The target is a DUF2283 domain-containing protein from Streptomyces.

Target sequence: MHIDYDRENDTAYVSLVAHVADGAAVRQIPVDGVGADAEVFLDVDASGRLLGIEVIGAGGALPVEVLEQASTG

Starting antibody Fv, numbered sequentially along each chain: VH: EVQLVQSGAEVKKPGASVKVSCKASGYTVTIQRIHWVRQAPGQGLEWIGGIREKYGDTIYRRKFQGRVTMTADTSTSTVYMELSSLRSEDTAVYYCARRRERSLGYWGQGTLVTVSS VL: DVQVTQSPSSLSASVGDRVTITCRSSQSLVYGPDKNRLSWYLHKPGKAPQLLIYEASKRASGVPDRFSGSGSGTDFTLTISSLQPEDFATYYCMQLMERPYTFGQGTKVEIK

Predicted structure:
């Protein structure tokens, strides 16, 4: 499990697995109510299992400590 | 400045495949998705799918699953969209696009793909 | 999938006219207080689509003040307060609430 943070675009991705295989994420589920100005999506596979979380507007949605520990670039 | 530069126009026969490239510049490779949108003559805009450049993971509109493959080459900051089993209705301008201001705000110049017998 | 439908399909107007285009979504696009996942684009033949409005009402950078967006939930409006010759184009709304992203069928604005 790892977190990437793109500071330029204020976007984070929380990967629950080491690698998301090509085409493994078949649907994104939007999640309401996280952060003040964020878009949060759950990436799920064909079985409906969670693979990762895409966070747009991450600075207002994730703790600063999490963002500081995230991998960049 | 962020730029998306696409490969040139293509003419293909039905049943063939086409591979369009989209080279990104002006930023470091990111977890952002590059999206593909097309417009057939006389038709509206249609989203095809997207690929996250850094990891190469994809999401495709169901209509295109089985015919579309998107790949990324992070060493060159280039993504590719390949569409197989081409039909005349696949004639369109194909755009790559990326988020800006919480919407698709950076667009490639477009690649005309013509499918004709 | 979320469907968005535009009205009218086309219109003719003179330079200086106020033009109004509507977009209706099959599902609510609200994503938080005063947040709606709807965008408006301008598209001219031979050019890439140009983002005009994001989050239903926010003007993209470099877009003239005559363009404005309004609405919430399922009903949205793009307004051009004083039509200019360069505004002759096709306009699209797009929902970004969920994938697949979907566009309205377009509204062609013809200057007469």
């Amino acid at each position: 499990m790892h977190i990437d943070y793109d500071r330029e675009n204020d976007t984070a991705y929380v990967s629950l697995v080491a690698h998301v295989a090509d085409g493994a994420a078949v649907r994104q589920i939007p999640v309401d109510g996280v952060g003040a100005d964020a878009e949060v999506f759950l990436d799920v596979d064909a079985s409906g299992r969670l693979l990762g979380i895409e966070v747009i507007g991450a600075g207002g949605a994730l703790p600063v400590e999490v963002l500081e520990q995230a991998s960049t670039g | 400045e962020v730029q998306l530069v696409q490969s040139g126009a293509e003419v293909k026969k039905p049943g063939a495949s086409v591979k369009v490239s989209c080279k990104a510049s002006g930023y470091t490779v990111t977890i952002q998705r590059i999206h593909w949108v097309r417009q057939a003559p006389g038709q509206g805009l249609e989203w095809i799918g997207g690929i996250r450049e850094k990891y190469g993971d994809t999401i495709y509109r169901r209509k295109f699953q089985g015919r579309v493959t998107m790949t990324a080459d992070t060493s060159t900051s280039t993504v590719y969209m390949e569409l197989s089993s081409l039909r005349s209705e696949d004639t369109a301008v194909y755009y790559c696009a990326r988020r800006r201001e919480r919407s698709l705000g950076y667009w490639g110049q477009g690649t005309l793909v013509t499918v004709s017998s | 999938d979320v469907q968005v439908t535009q009205s009218p399909s086309s219109l003719s107007a003179s330079v200086g006219d106020r033009v109004t285009i509507t977009c209706r979504s099959s599902q609510s696009l609200v994503y938080g207080p005063d947040k709606n996942r709807l965008s408006w684009y301008l598209h001219k033949p031979g050019k890439a689509p140009q983002l005009l409005i994001y989050e239903a009402s926010k003007r993209a950078s470099g877009v003239p003040d005559r363009f404005s967006g309004s609405g919430s939930g399922t009903d949205f409006t793009l307004t051009i307060s004083s039509l200019q010759p360069e505004d002759f184009a096709t306009y699209y709304c797009m929902q970004l609430m969920e994938r697949p992203y979907t566009f309205g069928q377009g509204t062609k604005v013809e200057i007469k």

All structures and effects on binding described here are computed, and none is measured.

The first step, heavy R33K/R102N, is predicted to diminish binding. In the starting design, heavy Arg33 forms salt bridges with target Asp43 and Glu54, while heavy Arg102 in CDR-H3 pairs with target Asp37 and Glu39. Lysine has less reach than arginine and asparagine has no charge, so either mutation could loosen these pairings. The variant cannot be placed reliably on the target, however, so its contacts are unknown. The starting sequence remains the working design.

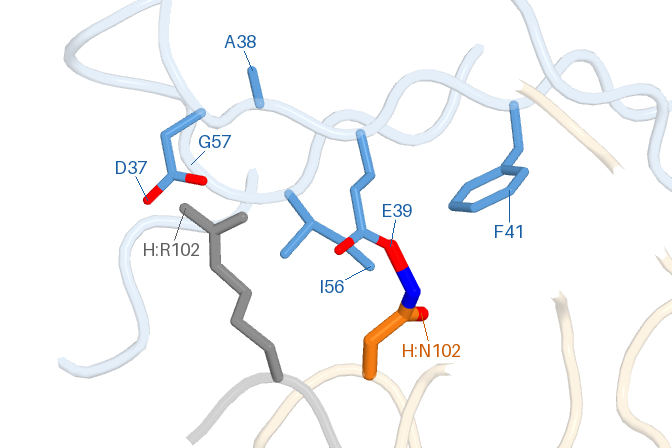
Heavy R102N near target Asp37, Glu39 and Ile56, with the old side chain in gray, the new one in orange and target residues in blue. Throughout, dashed lines are the polar contacts of just the one model drawn; a bond that most other predictions lack is treated as absent in the text.

Light R99D, in CDR-L3, is predicted to boost binding and enters the working design. The arginine hydrogen-bonds to target Gln28 and pairs with target Glu54, whereas the aspartate bonds to the Gln28 backbone. Elsewhere, heavy Gly56 and Thr58 gain hydrogen bonds to the target backbone at Gly23 and Ala24. Since a salt bridge is given up, the benefit may come from the way the rest of the antibody settles.

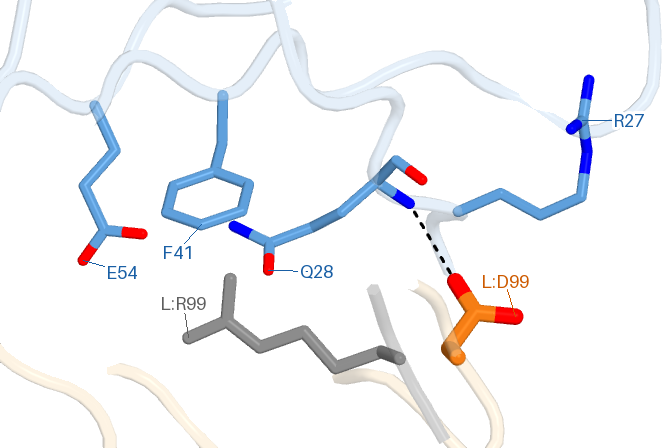
Light R99D beside target Arg27, Gln28 and Glu54.

With light Y31L/E55S, the antibody is expected to be a stronger binder, and both mutations are kept. Light Tyr31 rests against target Glu39, while leucine lies against target Pro30, Val31, Asp32 and Phe41, a largely nonpolar patch. Light Glu55 sits close to the target's acidic Asp37 and Glu39, and the serine replacing it makes no lasting contact. Better packing and relief of charge repulsion are both plausible, but this step does not separate them.

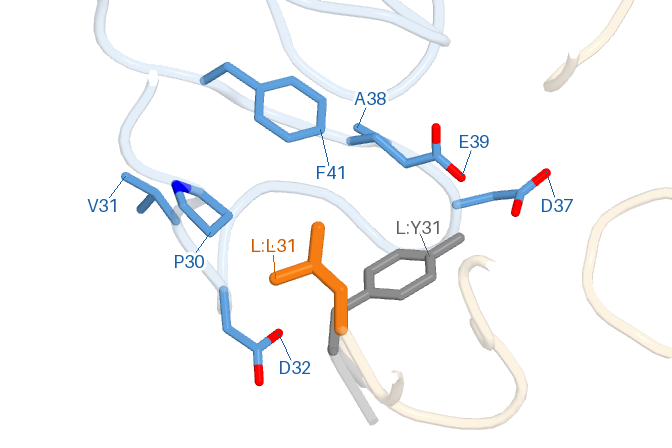
Light Y31L among target Pro30, Val31, Asp32, Glu39 and Phe41.

Heavy I31L/light G32I is predicted to be strongly deleterious and is dropped. Heavy Leu31 keeps the isoleucine's contacts with target Asp4, Asp6, Thr11, Ala12 and Tyr13, and adds Tyr5. Light Gly32 only grazes target Asp32, whereas isoleucine packs against it and hydrogen-bonds to it through its own backbone. These added contacts do not explain the result, although heavy Arg102 does lose its salt bridge to target Glu39.

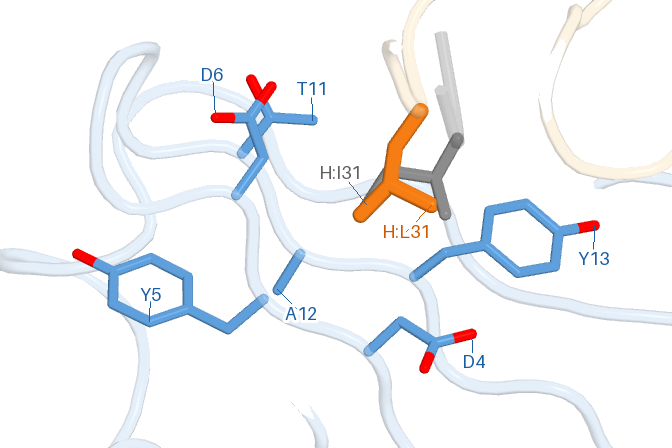
Heavy I31L against target Asp4, Tyr5, Asp6, Thr11, Ala12 and Tyr13.

Next, heavy V29A/R52W is predicted to diminish binding sharply, leaving the working design unchanged. Alanine gives up heavy Val29's contact with target Gly73. Heavy Arg52 in CDR-H2 lies against target Tyr13 and pairs with Asp43 and Glu54, while tryptophan presses on target Gln28 and Asp43 with no charge to offer. Heavy Arg33 also loses its bridge to target Asp43, so an uncompensated acidic patch is a likely contributor.

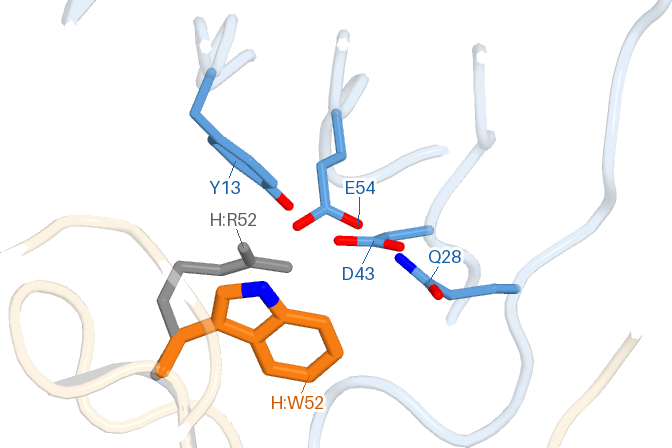
Heavy R52W with target Tyr13, Gln28, Asp43 and Glu54.

The light G32E/R37N variant is expected to be a weaker binder and is set aside. Unlike the glycine, light Glu32 hydrogen-bonds to the backbone of target Gly33, but it also brings a negative charge close to target Asp32. Light Arg37 pairs with target Glu39 and leans on Phe41, whereas asparagine scarcely reaches Glu39. Both mutations make CDR-L1 more negative, which probably suits this acidic surface poorly.

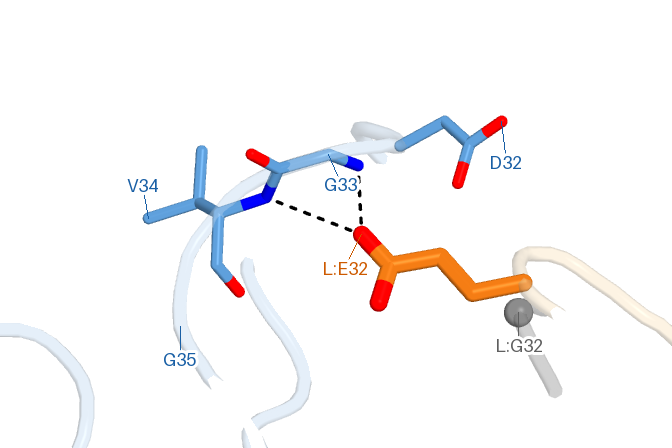
Light G32E alongside target Asp32, Gly33 and Val34.

For heavy K54W/I59V, the effect is predicted to be highly deleterious, and neither mutation is kept. Heavy Lys54 forms a salt bridge with target Asp4, while tryptophan finds no stable partner. Heavy Ile59 covers target Val26 and Gln28, but the shorter valine only brushes Val26. Light Asp99 also loses its bond to the target Gln28 backbone. CDR-H2 thus sheds both a charge pair and some packing, and either loss could matter.

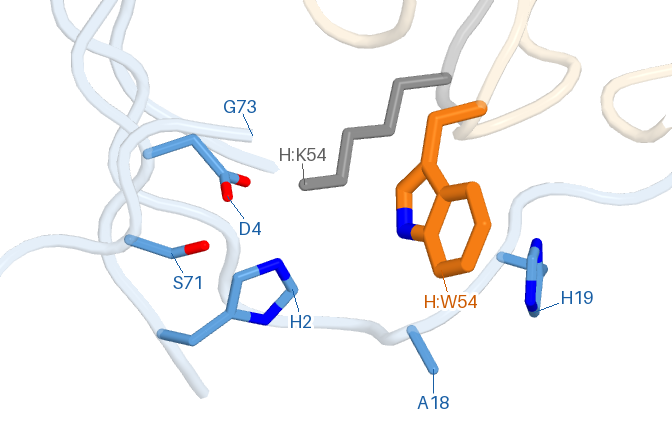
Heavy K54W near target His2, Asp4 and Gly73.

On its own, heavy R102N is predicted to diminish binding, so the arginine stays. Its long side chain pairs with target Asp37 and Glu39, bonds to the Asp37 backbone and touches Ile56. Asparagine manages only a hydrogen bond and packing with target Glu39. This suggests that the site needs positive charge, reach or both, and that a short polar side chain is an incomplete substitute.

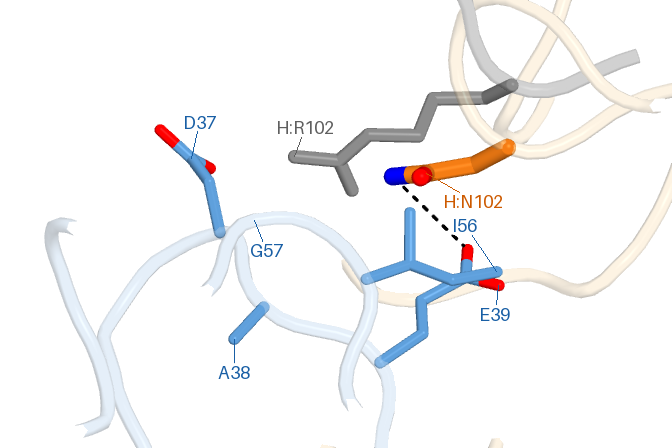
Heavy R102N facing target Asp37, Ala38, Glu39 and Ile56.

Heavy Y27F/R52L is expected to give a weaker binder and is not carried forward. Heavy position 27 is peripheral in both forms, with tyrosine skimming target Glu8 and phenylalanine skimming target Asp6. Heavy Leu52 preserves the packing against target Tyr13 but cannot replace the arginine's bridges to Asp43 and Glu54. Together with the tryptophan variant, this points to a need for charge at heavy position 52, though neither replacement is tested alone.

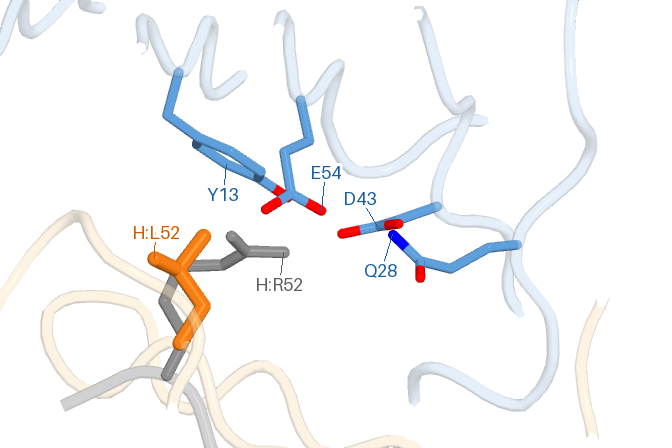
Heavy R52L next to target Tyr13, Asp43 and Glu54.

The following step, heavy V29I/R99G, is predicted to be severely deleterious and is discarded. In the working design, heavy Val29 touches target Gly73, and heavy Arg99 hydrogen-bonds to target Thr11 while resting on Ile56. Glycine removes that arginine side chain and may make CDR-H3 more flexible. No dependable model of the complex emerges, so this explanation is tentative.

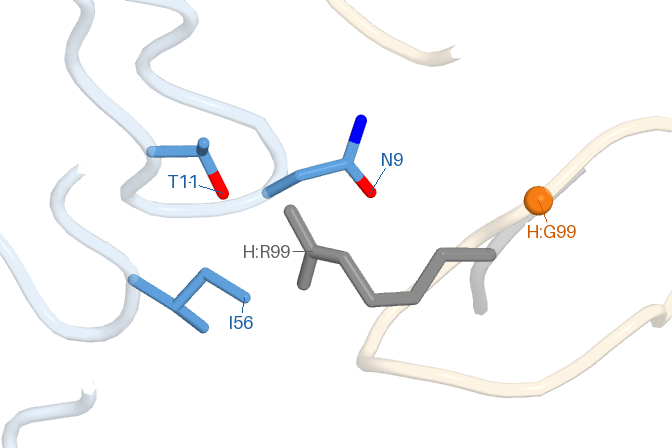
Heavy R99G with target Asn9, Thr11 and Ile56.

Heavy I31L/light D99H is predicted to be beneficial and becomes the working design. Leucine again adds target Tyr5 to the isoleucine's contacts, and light His99 packs against target Gln28 where aspartate bonds to its backbone. Heavy Thr30 and Gln32 gain hydrogen bonds to target Asp6 and Thr11, while heavy Arg33 and Lys54 lose their bridges to target Asp43 and Asp4. The same leucine fares much worse alongside light G32I, which casts suspicion on that mutation without proving that leucine itself helps.

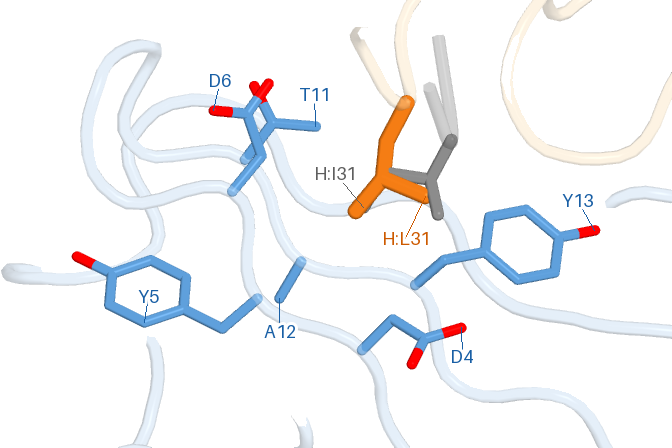
Heavy I31L beside target Asp4, Tyr5, Thr11 and Tyr13.

A weaker binder is expected from heavy D57F/light H99D, so the working design stands. Heavy Asp57 touches target Val20 and Ala21 and lies near the like-charged Asp43. Phenylalanine removes that charge and sits against target Tyr13, Val20 and Leu51. Light position 99 returns from packing on target Gln28 to bonding with its backbone. The cost could lie in that reversal or in lost links from heavy Thr30 to target Asp6 and from light Lys35 to target Asp32.

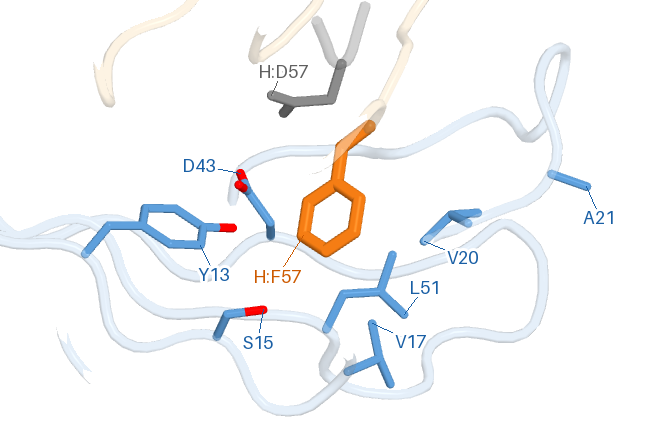
Heavy D57F among target Tyr13, Val20, Ala21, Asp43 and Leu51.

Heavy D57R, as a single mutation, is predicted to be deleterious, and the aspartate is retained. Despite its opposite charge, arginine forms no salt bridge with target Asp43. It instead lies against target Tyr13 and Val20, bonding to Tyr13 and the Val17 backbone. Heavy Arg33 and Lys54 regain salt bridges, but heavy Thr30 loses its bond to target Asp6 and heavy Tyr55 comes off target Tyr13. The contacts give no clear explanation, though a bulky residue here may disturb its neighbors.

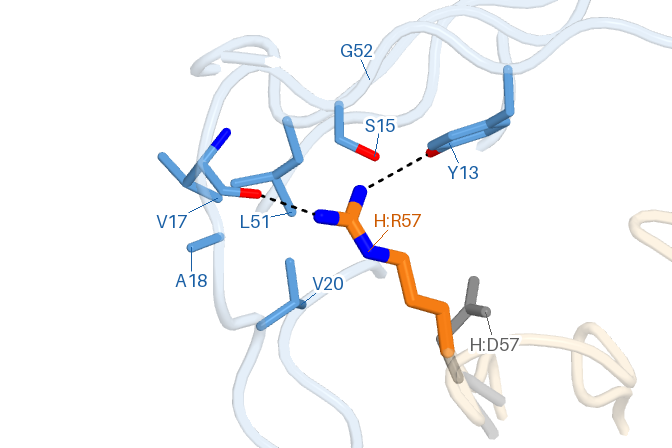
Heavy D57R near target Tyr13, Val17 and Val20.

Introducing heavy L31G/R98H is predicted to diminish binding, and the pair is dropped. Glycine reduces the leucine's broad footprint to faint contact with target Asp4 and Tyr13. Histidine loses heavy Arg98's hydrogen bond to target Asn9 and only grazes Asp6 and Asn9. The antibody shifts on the target, and heavy Arg52 loses its bridges to target Asp43 and Glu54. One or both of the replaced side chains may therefore help hold the orientation.

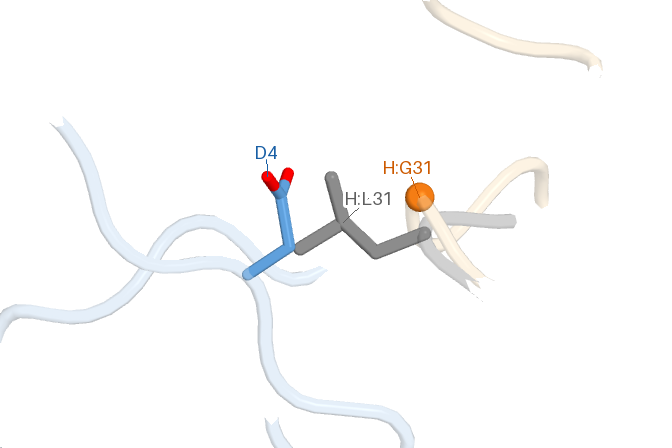
Heavy L31G near target Asp4, with the old binder superimposed on the new pose.

Heavy V29S/light H99I is predicted to boost binding, and both mutations join the working design. Heavy Val29 hardly meets target Asp6, whereas serine hydrogen-bonds to it and nestles against target Asn9. Light His99 packs against target Gln28, while isoleucine makes only glancing contact with target Val26 and Gln28. Heavy Arg33 recovers its bridge to target Asp43, and heavy Arg52 and Thr58 gain bonds to target Tyr13 and Asp22, although heavy Thr30 loses its bond to target Asp6. A small hydroxyl side chain plausibly suits this polar spot, but the credit cannot be assigned to either mutation alone.

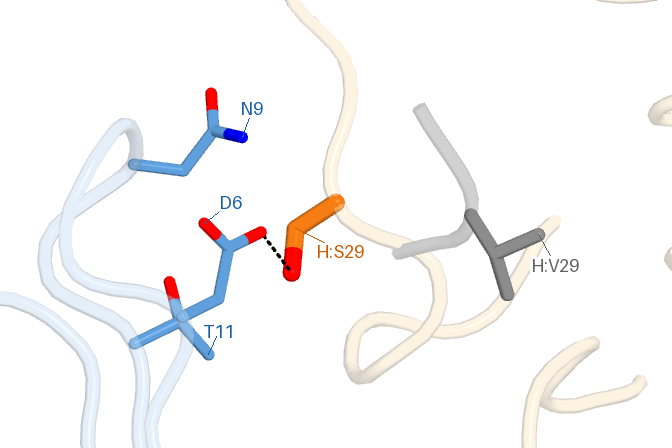
Heavy V29S with target Asp6, Asn9 and Thr11, with the old binder superimposed on the new pose.

The best design of the series carries heavy V29S/I31L and light Y31L/E55S/R99I. It is expected to be a much stronger binder than the start, and its interface is modelled with confidence.

Final sequence: VH: EVQLVQSGAEVKKPGASVKVSCKASGYTSTLQRIHWVRQAPGQGLEWIGGIREKYGDTIYRRKFQGRVTMTADTSTSTVYMELSSLRSEDTAVYYCARRRERSLGYWGQGTLVTVSS VL: DVQVTQSPSSLSASVGDRVTITCRSSQSLVLGPDKNRLSWYLHKPGKAPQLLIYSASKRASGVPDRFSGSGSGTDFTLTISSLQPEDFATYYCMQLMEIPYTFGQGTKVEIK

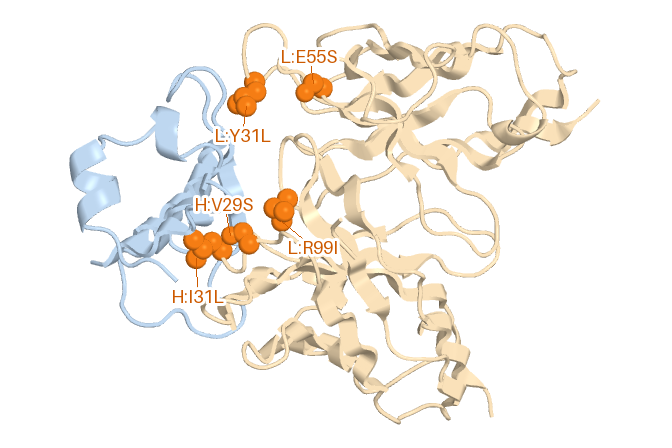
The whole final complex, with the target in pale blue, the binder in pale orange and the side chains that differ from the start as orange spheres.

The predictions favor a binder that meets this target's acidic patches with long, positive side chains. Heavy Arg33 and Arg52 serve the patch at target Asp43 and Glu54, while heavy Arg99, heavy Arg102 and light Arg37 serve the one at target Asp37 and Glu39. Only heavy Arg102 is tested alone, but every variant that replaces one of these arginines is predicted to bind more weakly.

Around these charges, the favored designs use aliphatic packing: heavy Leu31 on the target strands bearing Tyr5 and Ala12, heavy Ile59 on target Val26, and light Leu31 on target Pro30 and Val31. They keep heavy Lys54 and have small polar residues at heavy position 29, beside target Asp6, and at light position 55, where glutamate would face the target's acids. Most of these preferences rest on paired mutations.

Positive charge is not favored everywhere, since aspartate outranks arginine at both light position 99, which ends as isoleucine, and heavy position 57. The predictions also argue against bulky replacements for light Gly32 or heavy Asp57, tryptophan at heavy position 52 or 54, and glycine at heavy position 31 or 99. They favor keeping the central arginines in place over adding contacts at their expense.